# A nanobody interface with an acidobacterial cytochrome c domain

## The starting design

The starting design is a 119-residue nanobody that rests its three binding loops (CDRs) against the helices and adjoining loops of its target, a cytochrome c domain-containing protein from unclassified Acidobacteriota. Every structure and binding outcome here is a computational prediction, not a measurement.

Target: MGGSLLRAAQTTTSTTTSDQTTWSGVYTEAQAKRGEALYADKCSSCHAPDLTGLDQAPALAGNDFNTNWNDLSLNDLFERIHISMPGDKPGTLSRQEVADLVAFILQRGNFPAGQAELSTQAEALKGIKFVAKKP

Starting nanobody: QVQLVESGGGLVQAGGSLRLSCAASGSNIRPNDVGWYRQAPGKQRELVAAITFFSNTKYADSVKGRFTISRDNAKNTVYLQMNSLKPGDTAVYYCNLLRFTDGRIEDYWGQGTQVTVSS

This is the structural model for those sequences.
Amino acid sequence: MGGSLLRAAQTTTSTTTSDQTTWSGVYTEAQAKRGEALYADKCSSCHAPDLTGLDQAPALAGNDFNTNWNDLSLNDLFERIHISMPGDKPGTLSRQEVADLVAFILQRGNFPAGQAELSTQAEALKGIKFVAKKP
Amino acid sequence: QVQLVESGGGLVQAGGSLRLSCAASGSNIRPNDVGWYRQAPGKQRELVAAITFFSNTKYADSVKGRFTISRDNAKNTVYLQMNSLKPGDTAVYYCNLLRFTDGRIEDYWGQGTQVTVSS
């Protein structure tokens, strides 16, 4: 007697913390192209044109970058940039500009593009886990 | 909720060493910056040492070469190694976390741990 309720359950896969990862194709190539222009204009003098970092400005690509952000959400990365960058004029980038910059950083880190732009909304960004290692 | 718990303070003779620890809970220190401040009686709280998420460090001039800040992200803990202690280092030492969230920076502080350096 009694209906079988569908199990309140996540999918049959893992207990991951998000629906998506940095490997899910979470930005578009067009978005990354906009981010490249913004990066060249506003960021490269401190972080280097090749994202390797300079002086006190950290690298934005490579093993150290990936290790620093692994298992955190893209919202963590987004908020750090949005609140604290550019260093000389913090908080002056719009949320769209930051999203475009993050898309560029992901592209340069060889994470795959997809069909939808990276969101500017914190709740959506919290659902995207930074996963450094390709699954 | 974010909590910071300092430990490792105490009474030590001049020239001695202490290691302070600050264990964080309710927030991950990894995307955030952490530091140590101190306040001596009758003085304003002053920065002693800070370490960013990216491991860049800053020290007050009065402690350079004697104090070392470090972080252990796996234990969610920050440390202050204090060597060659002087009576002028006597103060309450406070751990600080700067959390980057919701478009703002939020300050969190521990309760402090007393360090007393006798002559």
């Amino acid at each position: 007697m009694g209906g079988s309720l569908l199990r309140a359950a996540q999918t049959t896969t893992s207990t991951t913390t998000s629906d998506q990862t940095t490997w899910s194709g979470v930005y578009t190539e067009a978005q990354a192209k906009r981010g490249e222009a913004l990066y060249a204009d506003k960021c490269s003098s401190c972080h280097a044109p090749d994202l390797t970092g300079l002086d006190q400005a950290p690298a934005l690509a490579g093993n150290d970058f990936n290790t620093n952000w692994n298992d955190l959400s893209l919202n963590d990365l987004f908020e750090r940039i949005h609140i604290s960058m550019p260093g000389d004029k913090p908080g002056t980038l719009s949320r769209q500009e930051v999203a475009d910059l993050v898309a560029f950083i992901l592209q340069r880190g060889n994470f795959p593009a997809g069909q939808a732009e990276l969101s500017t909304q914190a709740e959506a960004l919290k659902g995207i886990k930074f996963v450094a290692k390709k699954p | 909720q974010v909590q910071l718990v300092e430990s490792g303070g105490g009474l030590v003779q001049a020239g001695g060493s202490l290691r302070l620890s600050c264990a964080a809970s309710g927030s991950n220190i990894r995307p955030n910056d952490v530091g140590w401040y101190r306040q001596a009686p009758g003085k304003q709280r002053e920065l002693v040492a800070a370490i960013t998420f990216f491991s860049n460090t800053k020290y007050a001039d009065s402690v350079k070469g004697r104090f070392t800040i470090s972080r252990d992200n796996a234990k969610n803990t920050v440390y202050l190694q204090m060597n060659s202690l002087k009576p002028g280092d006597t103060a309450v030492y406070y751990c600080n976390l700067l959390r980057f969230t919701d478009g703002r920076i939020e300050d969190y502080w521990g309760q402090g741990t007393q360090v007393t350096v006798s002559s």

Numbering is sequential along each chain and follows no antibody scheme. In CDR1, Arg30 and Pro31 lie against target Leu72, while Asp33 forms a salt bridge with target Arg80. In CDR2, Phe53 and Phe54 meet target Trp69, and Asn56 reaches target Gln56. CDR3 sets Phe100, Gly103 and Ile105 along the target helix bearing Glu79, Arg80 and Ile83. All mutations are in the binder, and each design derives from the best so far, the incumbent.

## Contacts across the three loops

The first design combines R30H and G103Y. Arg30 hydrogen-bonds to the target backbone at Asn68 and Asn70 and leans on target Leu72, while the Gly103 backbone bonds to target Glu79. The predicted binding outcome, relative to the incumbent, is a large loss. No reliable pose emerges. Histidine may lack the reach, or tyrosine may crowd CDR3.

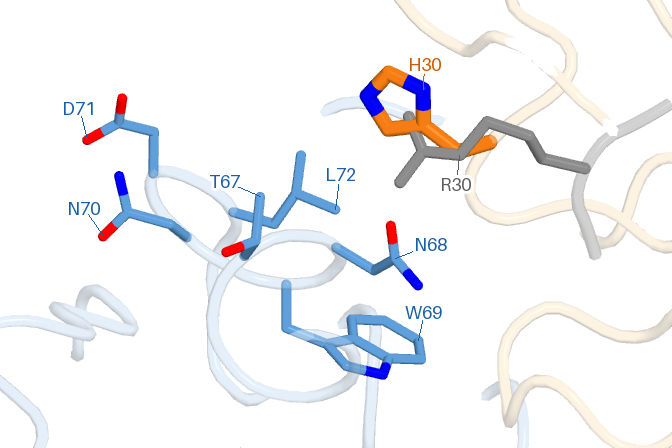
R30H beside target Asn68, Asn70 and Leu72, with the old side chain gray, the new one orange and target residues blue. The close-ups each come from a single predicted structure, whose polar contacts are dashed; the description keeps to bonds found in a majority of the models.

F100I and I105T alter two side chains that cover target Ile83, with Phe100 also touching target Arg80. Benchmarked against the incumbent, this variant ranks far lower for predicted binding. Its placement is uncertain, perhaps because the smaller replacements offer the helix too little nonpolar surface.

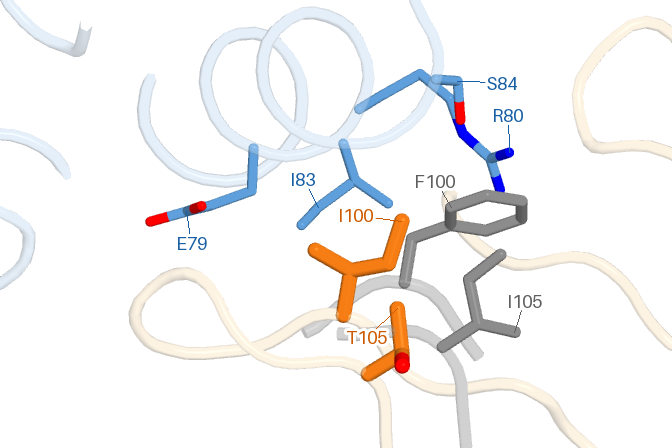
F100I and I105T near target Arg80 and Ile83.

N56Y replaces an asparagine that hydrogen-bonds to both the backbone and side chain of target Gln56. The variant's modelled binding falls far short of the incumbent's. It has no dependable pose, and a rigid ring may fit poorly at this polar contact.

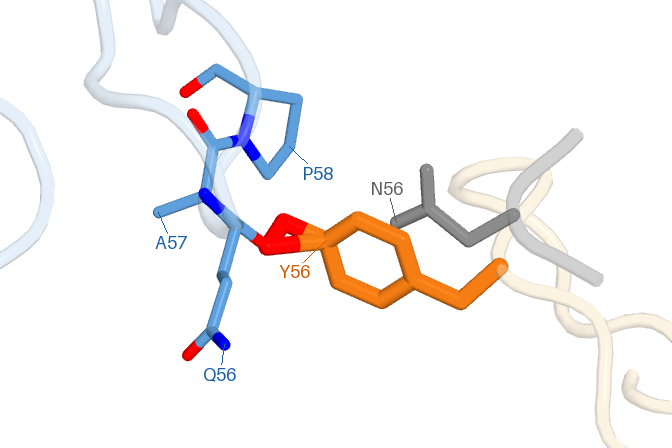
N56Y beside target Gln56, Ala57 and Pro58.

P31E and F54W come together. Pro31 touches target Leu72 and bonds through its backbone to target Arg80, and Phe54 rests on target Pro58 and Trp69. The resulting binder is predicted to be much looser than the incumbent. Its position is unresolved, and either the added charge or the larger ring could be responsible.

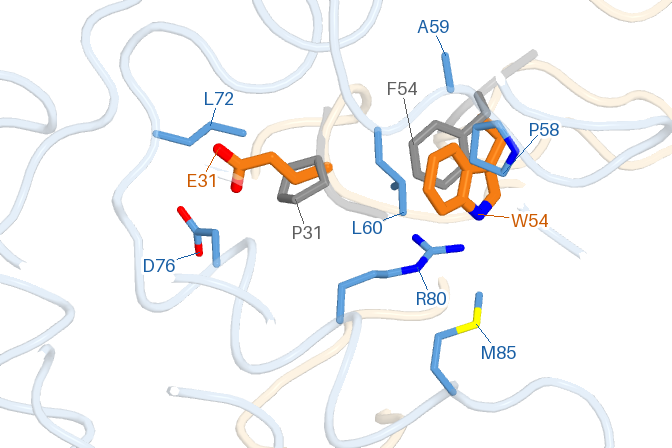
P31E and F54W laid onto the earlier design's pose, near target Pro58, Leu72 and Arg80.

F53S removes a ring that lies against target Asn68 and Trp69. With this mutation, the binder's predicted hold loosens. No contacts can be assigned confidently, but serine is probably too small to replace the aromatic packing.

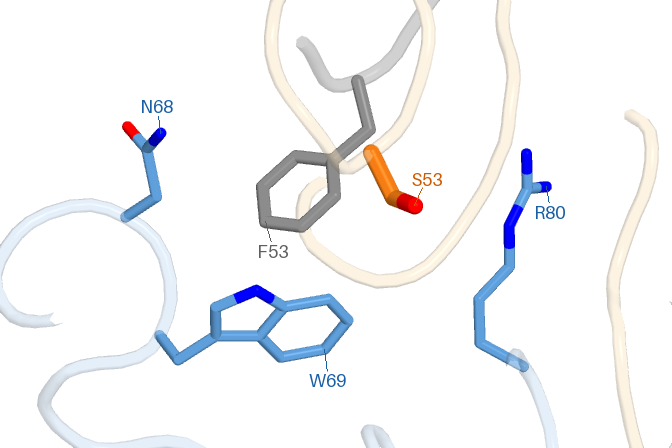
F53S beside target Asn68, Trp69 and Arg80.

P31G removes the proline ring from its contact with target Leu72. Against the incumbent, the computed outcome is a large loss of binding. The pose is again uncertain. Glycine plausibly costs both packing surface and the rigidity that presents CDR1 to target Arg80. The starting design remains the incumbent.

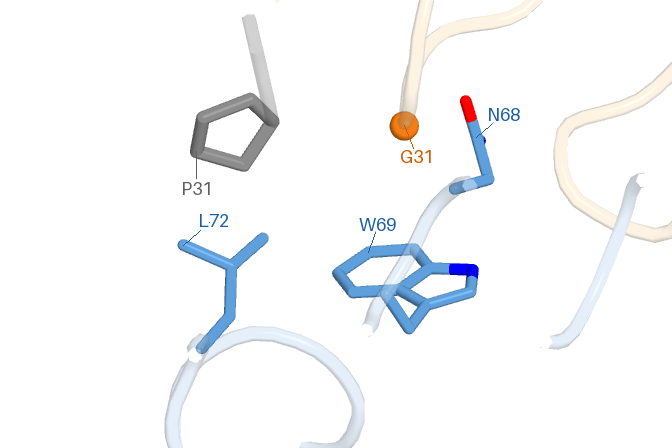
P31G near target Asn68, Trp69 and Leu72.

## CDR2 and CDR1 around target Pro58 and Trp69

F53Y adds a hydroxyl to the ring on target Asn68 and Trp69, while N56K replaces the partner of target Gln56. This variant ranks above the incumbent for predicted binding and takes its place. Tyr53 keeps the ring's contacts and adds target Arg80, and binder Phe100 gains target Ser84. Lys56 still bonds to target Gln56, though no longer to its backbone. Broader packing may explain the gain, but neither mutation can be credited alone.

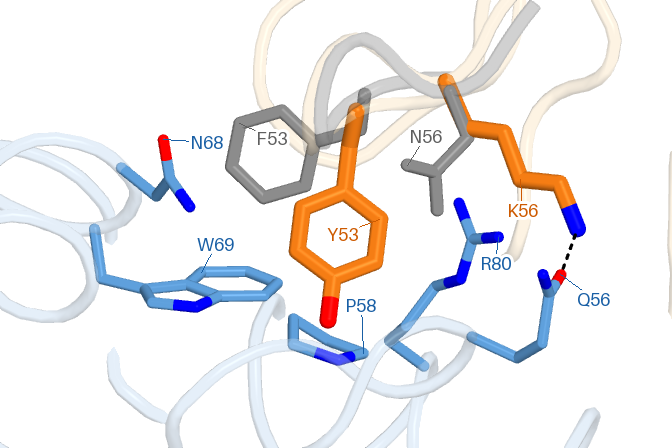
F53Y and N56K with target Gln56, Asn68, Trp69 and Arg80.

R30K changes an arginine that now bonds to the target backbone at Thr67, Asn68 and Asn70 and touches target Leu72. The variant outperforms the incumbent in modelled binding and is carried forward. Lys30 retains the bonds to target Thr67 and Asn70 and lies against target Asn68 and Leu72. Its compact charged tip may fit this backbone better than arginine's broad one, despite the lost hydrogen bond.

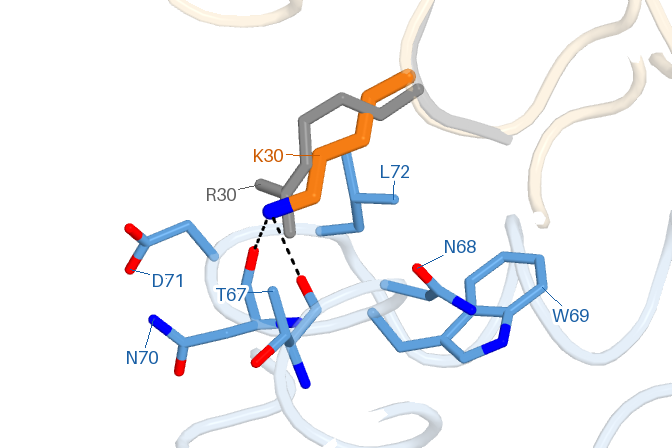
R30K among target Thr67, Asn68, Asn70 and Leu72.

The next design carries F54Y, L98Q and T101A. Phe54 now rests on target Pro58, Leu98 has no persistent target contact, and Thr101 grazes target Glu79 and Ile83. The result is a tighter predicted binder, which becomes the incumbent. All three positions keep their previous relationship to the target, so the contacts do not explain the improvement.

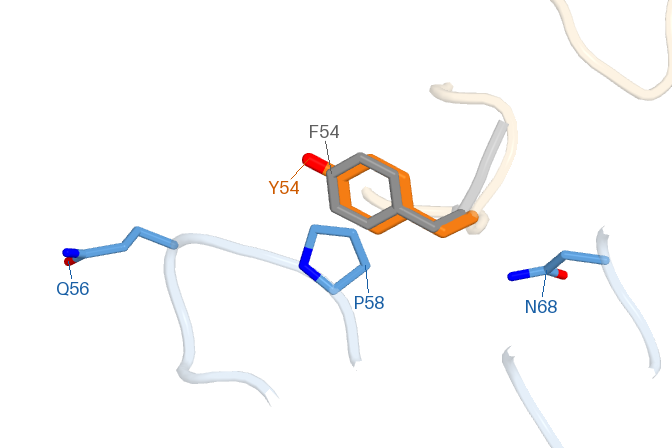
F54Y near target Gln56, Pro58 and Asn68.

## CDR3 along the target helix

R104K exchanges one positive side chain for another at a position that just brushes target Ile83. The predicted hold is essentially unchanged, and the incumbent stays. Lys104 makes the same marginal contact, as might be expected of a conservative change at the rim.

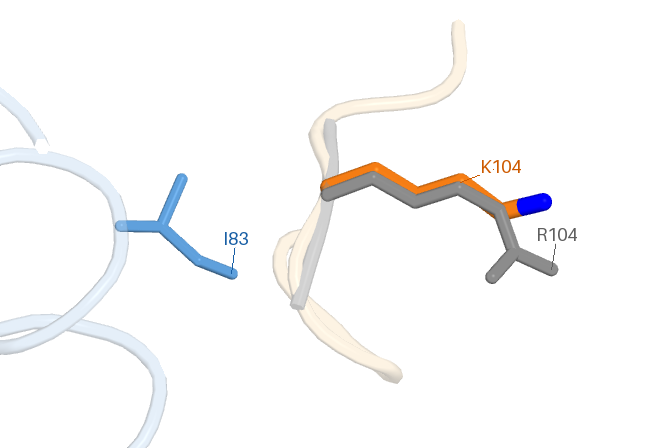
R104K near target Ile83.

F100N replaces the ring covering target Arg80, Ile83 and Ser84, and A101K enlarges a residue that skims target Glu79 and Ile83. The computed binding outcome is a large loss against the incumbent. Asn100 meets target Glu79 and Ile83 but leaves target Arg80 and Ser84, while Lys101 scarcely reaches target Ile83. Lost aromatic packing is a likely cause, although the lysine may contribute.

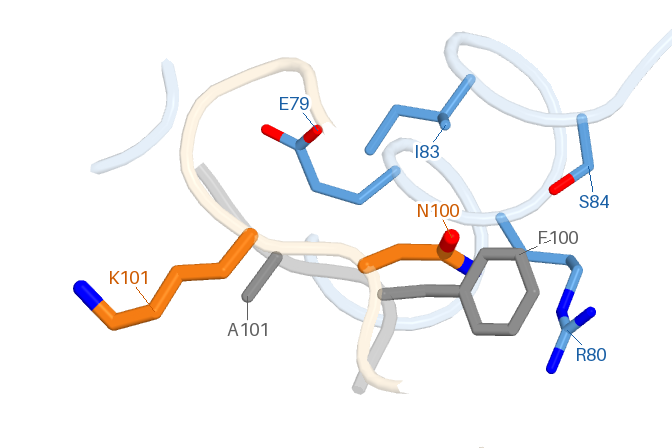
F100N and A101K beside target Glu79, Arg80, Ile83 and Ser84.

D107N neutralizes an aspartate with no lasting target contact. The variant ranks about level with the incumbent for predicted binding and is not retained. Asn107 also stays clear of the target, suggesting that this charge matters little.

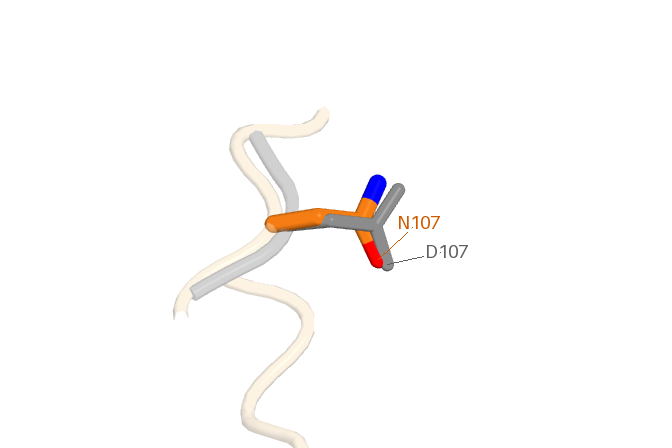
D107N, with no target residue close enough to be drawn.

## CDR1 beside target Leu72 and Arg80

P31G returns with N32D and R104I. Pro31 now nestles against target Trp69, Leu72 and Asp76, while Asn32 grazes target Arg80 and Arg104 grazes target Ile83. In modelled binding, the variant underperforms the incumbent. Gly31 preserves the backbone bond to target Arg80 but loses the packing, and Asp32 and Ile104 remain marginal. The missing proline ring is the likeliest cause.

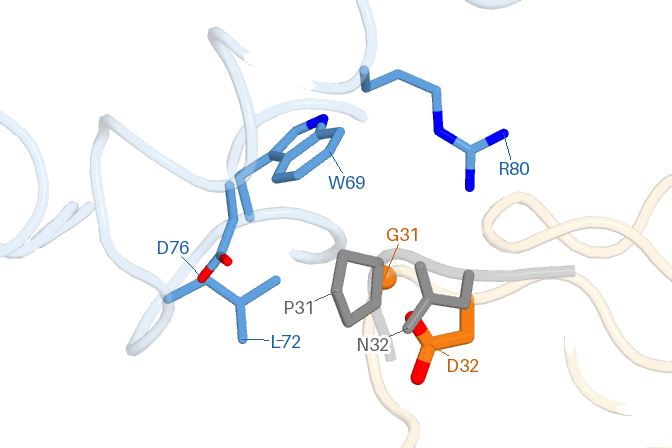
P31G and N32D near target Trp69, Leu72, Asp76 and Arg80.

Another design joins the same P31G and R104I to K58N, at a CDR2 position with no stable target contact. This binder is predicted to be looser than the incumbent. Gly31 again keeps only its backbone bond, Ile104 brushes target Ile83, and Asn58 gains no contact. Together with the earlier single mutation, this points to the loss of proline.

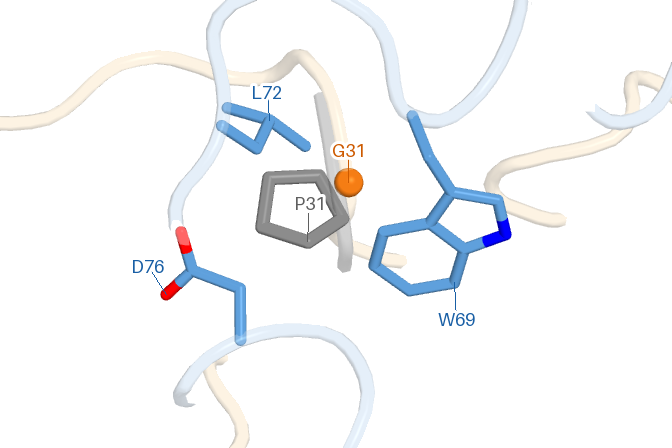
P31G beside target Trp69, Leu72 and Asp76.

P31G is next combined with D33E, which lengthens the salt-bridge partner of target Arg80, and Y53M, which replaces the ring on target Asn68, Trp69 and Arg80. The predicted hold loosens greatly compared with the incumbent's. No trustworthy pose remains, possibly because so much of the surface around target Arg80 changes at once.

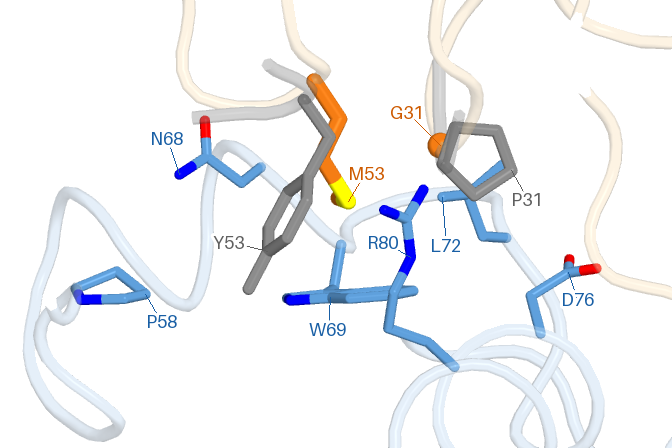
Y53M and P31G around target Asn68, Trp69, Leu72 and Arg80.

## The aromatic contacts of CDR3 and CDR2

F100S removes the ring from target Arg80, Ile83 and Ser84, and G103E adds an acid where the binder backbone bonds to target Glu79. Compared with the incumbent, the predicted outcome is a large loss. Ser100 hardly reaches the helix. Glu103 hydrogen-bonds to target His82 and forms a salt bridge with target Arg95, but sits near the negative charge of target Glu79. Lost packing and repulsion probably outweigh the new bonds.

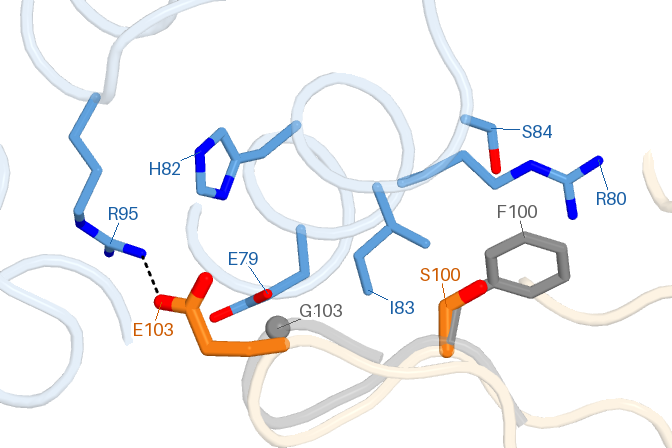
F100S and G103E with target Glu79, Arg80, His82, Ile83 and Arg95.

Y54E replaces the ring on target Pro58, while A101H enlarges the residue skimming target Glu79 and Ile83. The variant ranks far below the incumbent for computed binding. Glu54 still meets target Pro58, and His101 only grazes target Glu79, Ile83 and Lys126. Elsewhere, binder Tyr53 loses target Asn68, and binder Asp102 approaches the like charge of target Glu79. Poorer packing and repulsion could both contribute.

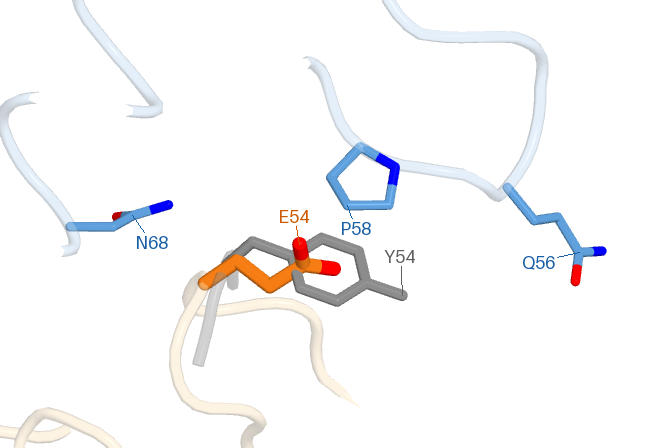
Y54E near target Gln56, Pro58 and Asn68.

Y53F and A101T restore two starting residues, where Tyr53 contacts target Asn68, Trp69 and Arg80 and Ala101 brushes target Glu79 and Ile83. The variant's predicted binding falls far behind the incumbent's. Both positions keep their partners. Binder Pro31 loses target Trp69, while binder Lys30 gains a bond to the backbone of target Asn68 and binder Tyr54 reaches target Arg80. These small shifts do not readily explain so large a loss.

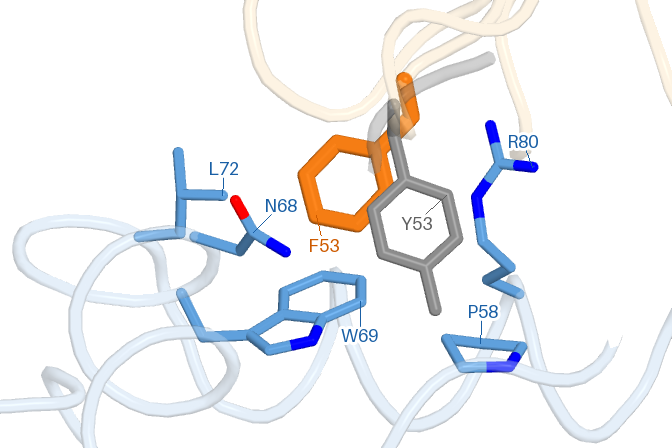
Y53F beside target Asn68, Trp69 and Arg80.

## The assembled interface

The best design carries R30K, F53Y, F54Y, N56K, L98Q and T101A. Its interface is modelled with confidence, and its predicted binding is far better than that of the starting design.

Final nanobody: QVQLVESGGGLVQAGGSLRLSCAASGSNIKPNDVGWYRQAPGKQRELVAAITYYSKTKYADSVKGRFTISRDNAKNTVYLQMNSLKPGDTAVYYCNLQRFADGRIEDYWGQGTQVTVSS

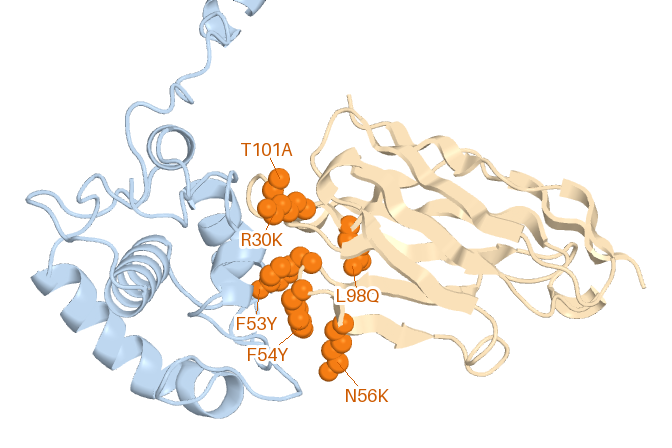
The final complex, with the target pale blue, the binder pale orange and side chains that differ from the start as orange spheres.

The predictions favor a binder that surrounds target Arg80 and covers the nonpolar surface of target Trp69, Leu72 and Ile83. In CDR1, this means lysine at position 30 to reach the target backbone, the only gain traced to a single mutation. It also means a rigid proline at 31 and an acid at 33, although the Asp33 salt bridge is never tested alone.

In CDR2, the predictions favor aromatic rings at 53 and 54 and a flexible polar residue at 56. The best combination is Tyr53, Tyr54 and Lys56, though Lys56 is not among the final design's main contacts. In CDR3, they favor keeping Phe100 and Ile105 against target Ile83, with a small Ala101 nearby and the Gly103 backbone bonded to target Glu79. These CDR3 preferences rest on combined mutations.

Conservative changes at binder positions 104 and 107 make little predicted difference. The changes to avoid are replacing Pro31, putting a bulky ring at 56, removing the rings at 53, 54 or 100, and bringing negative charge close to target Glu79.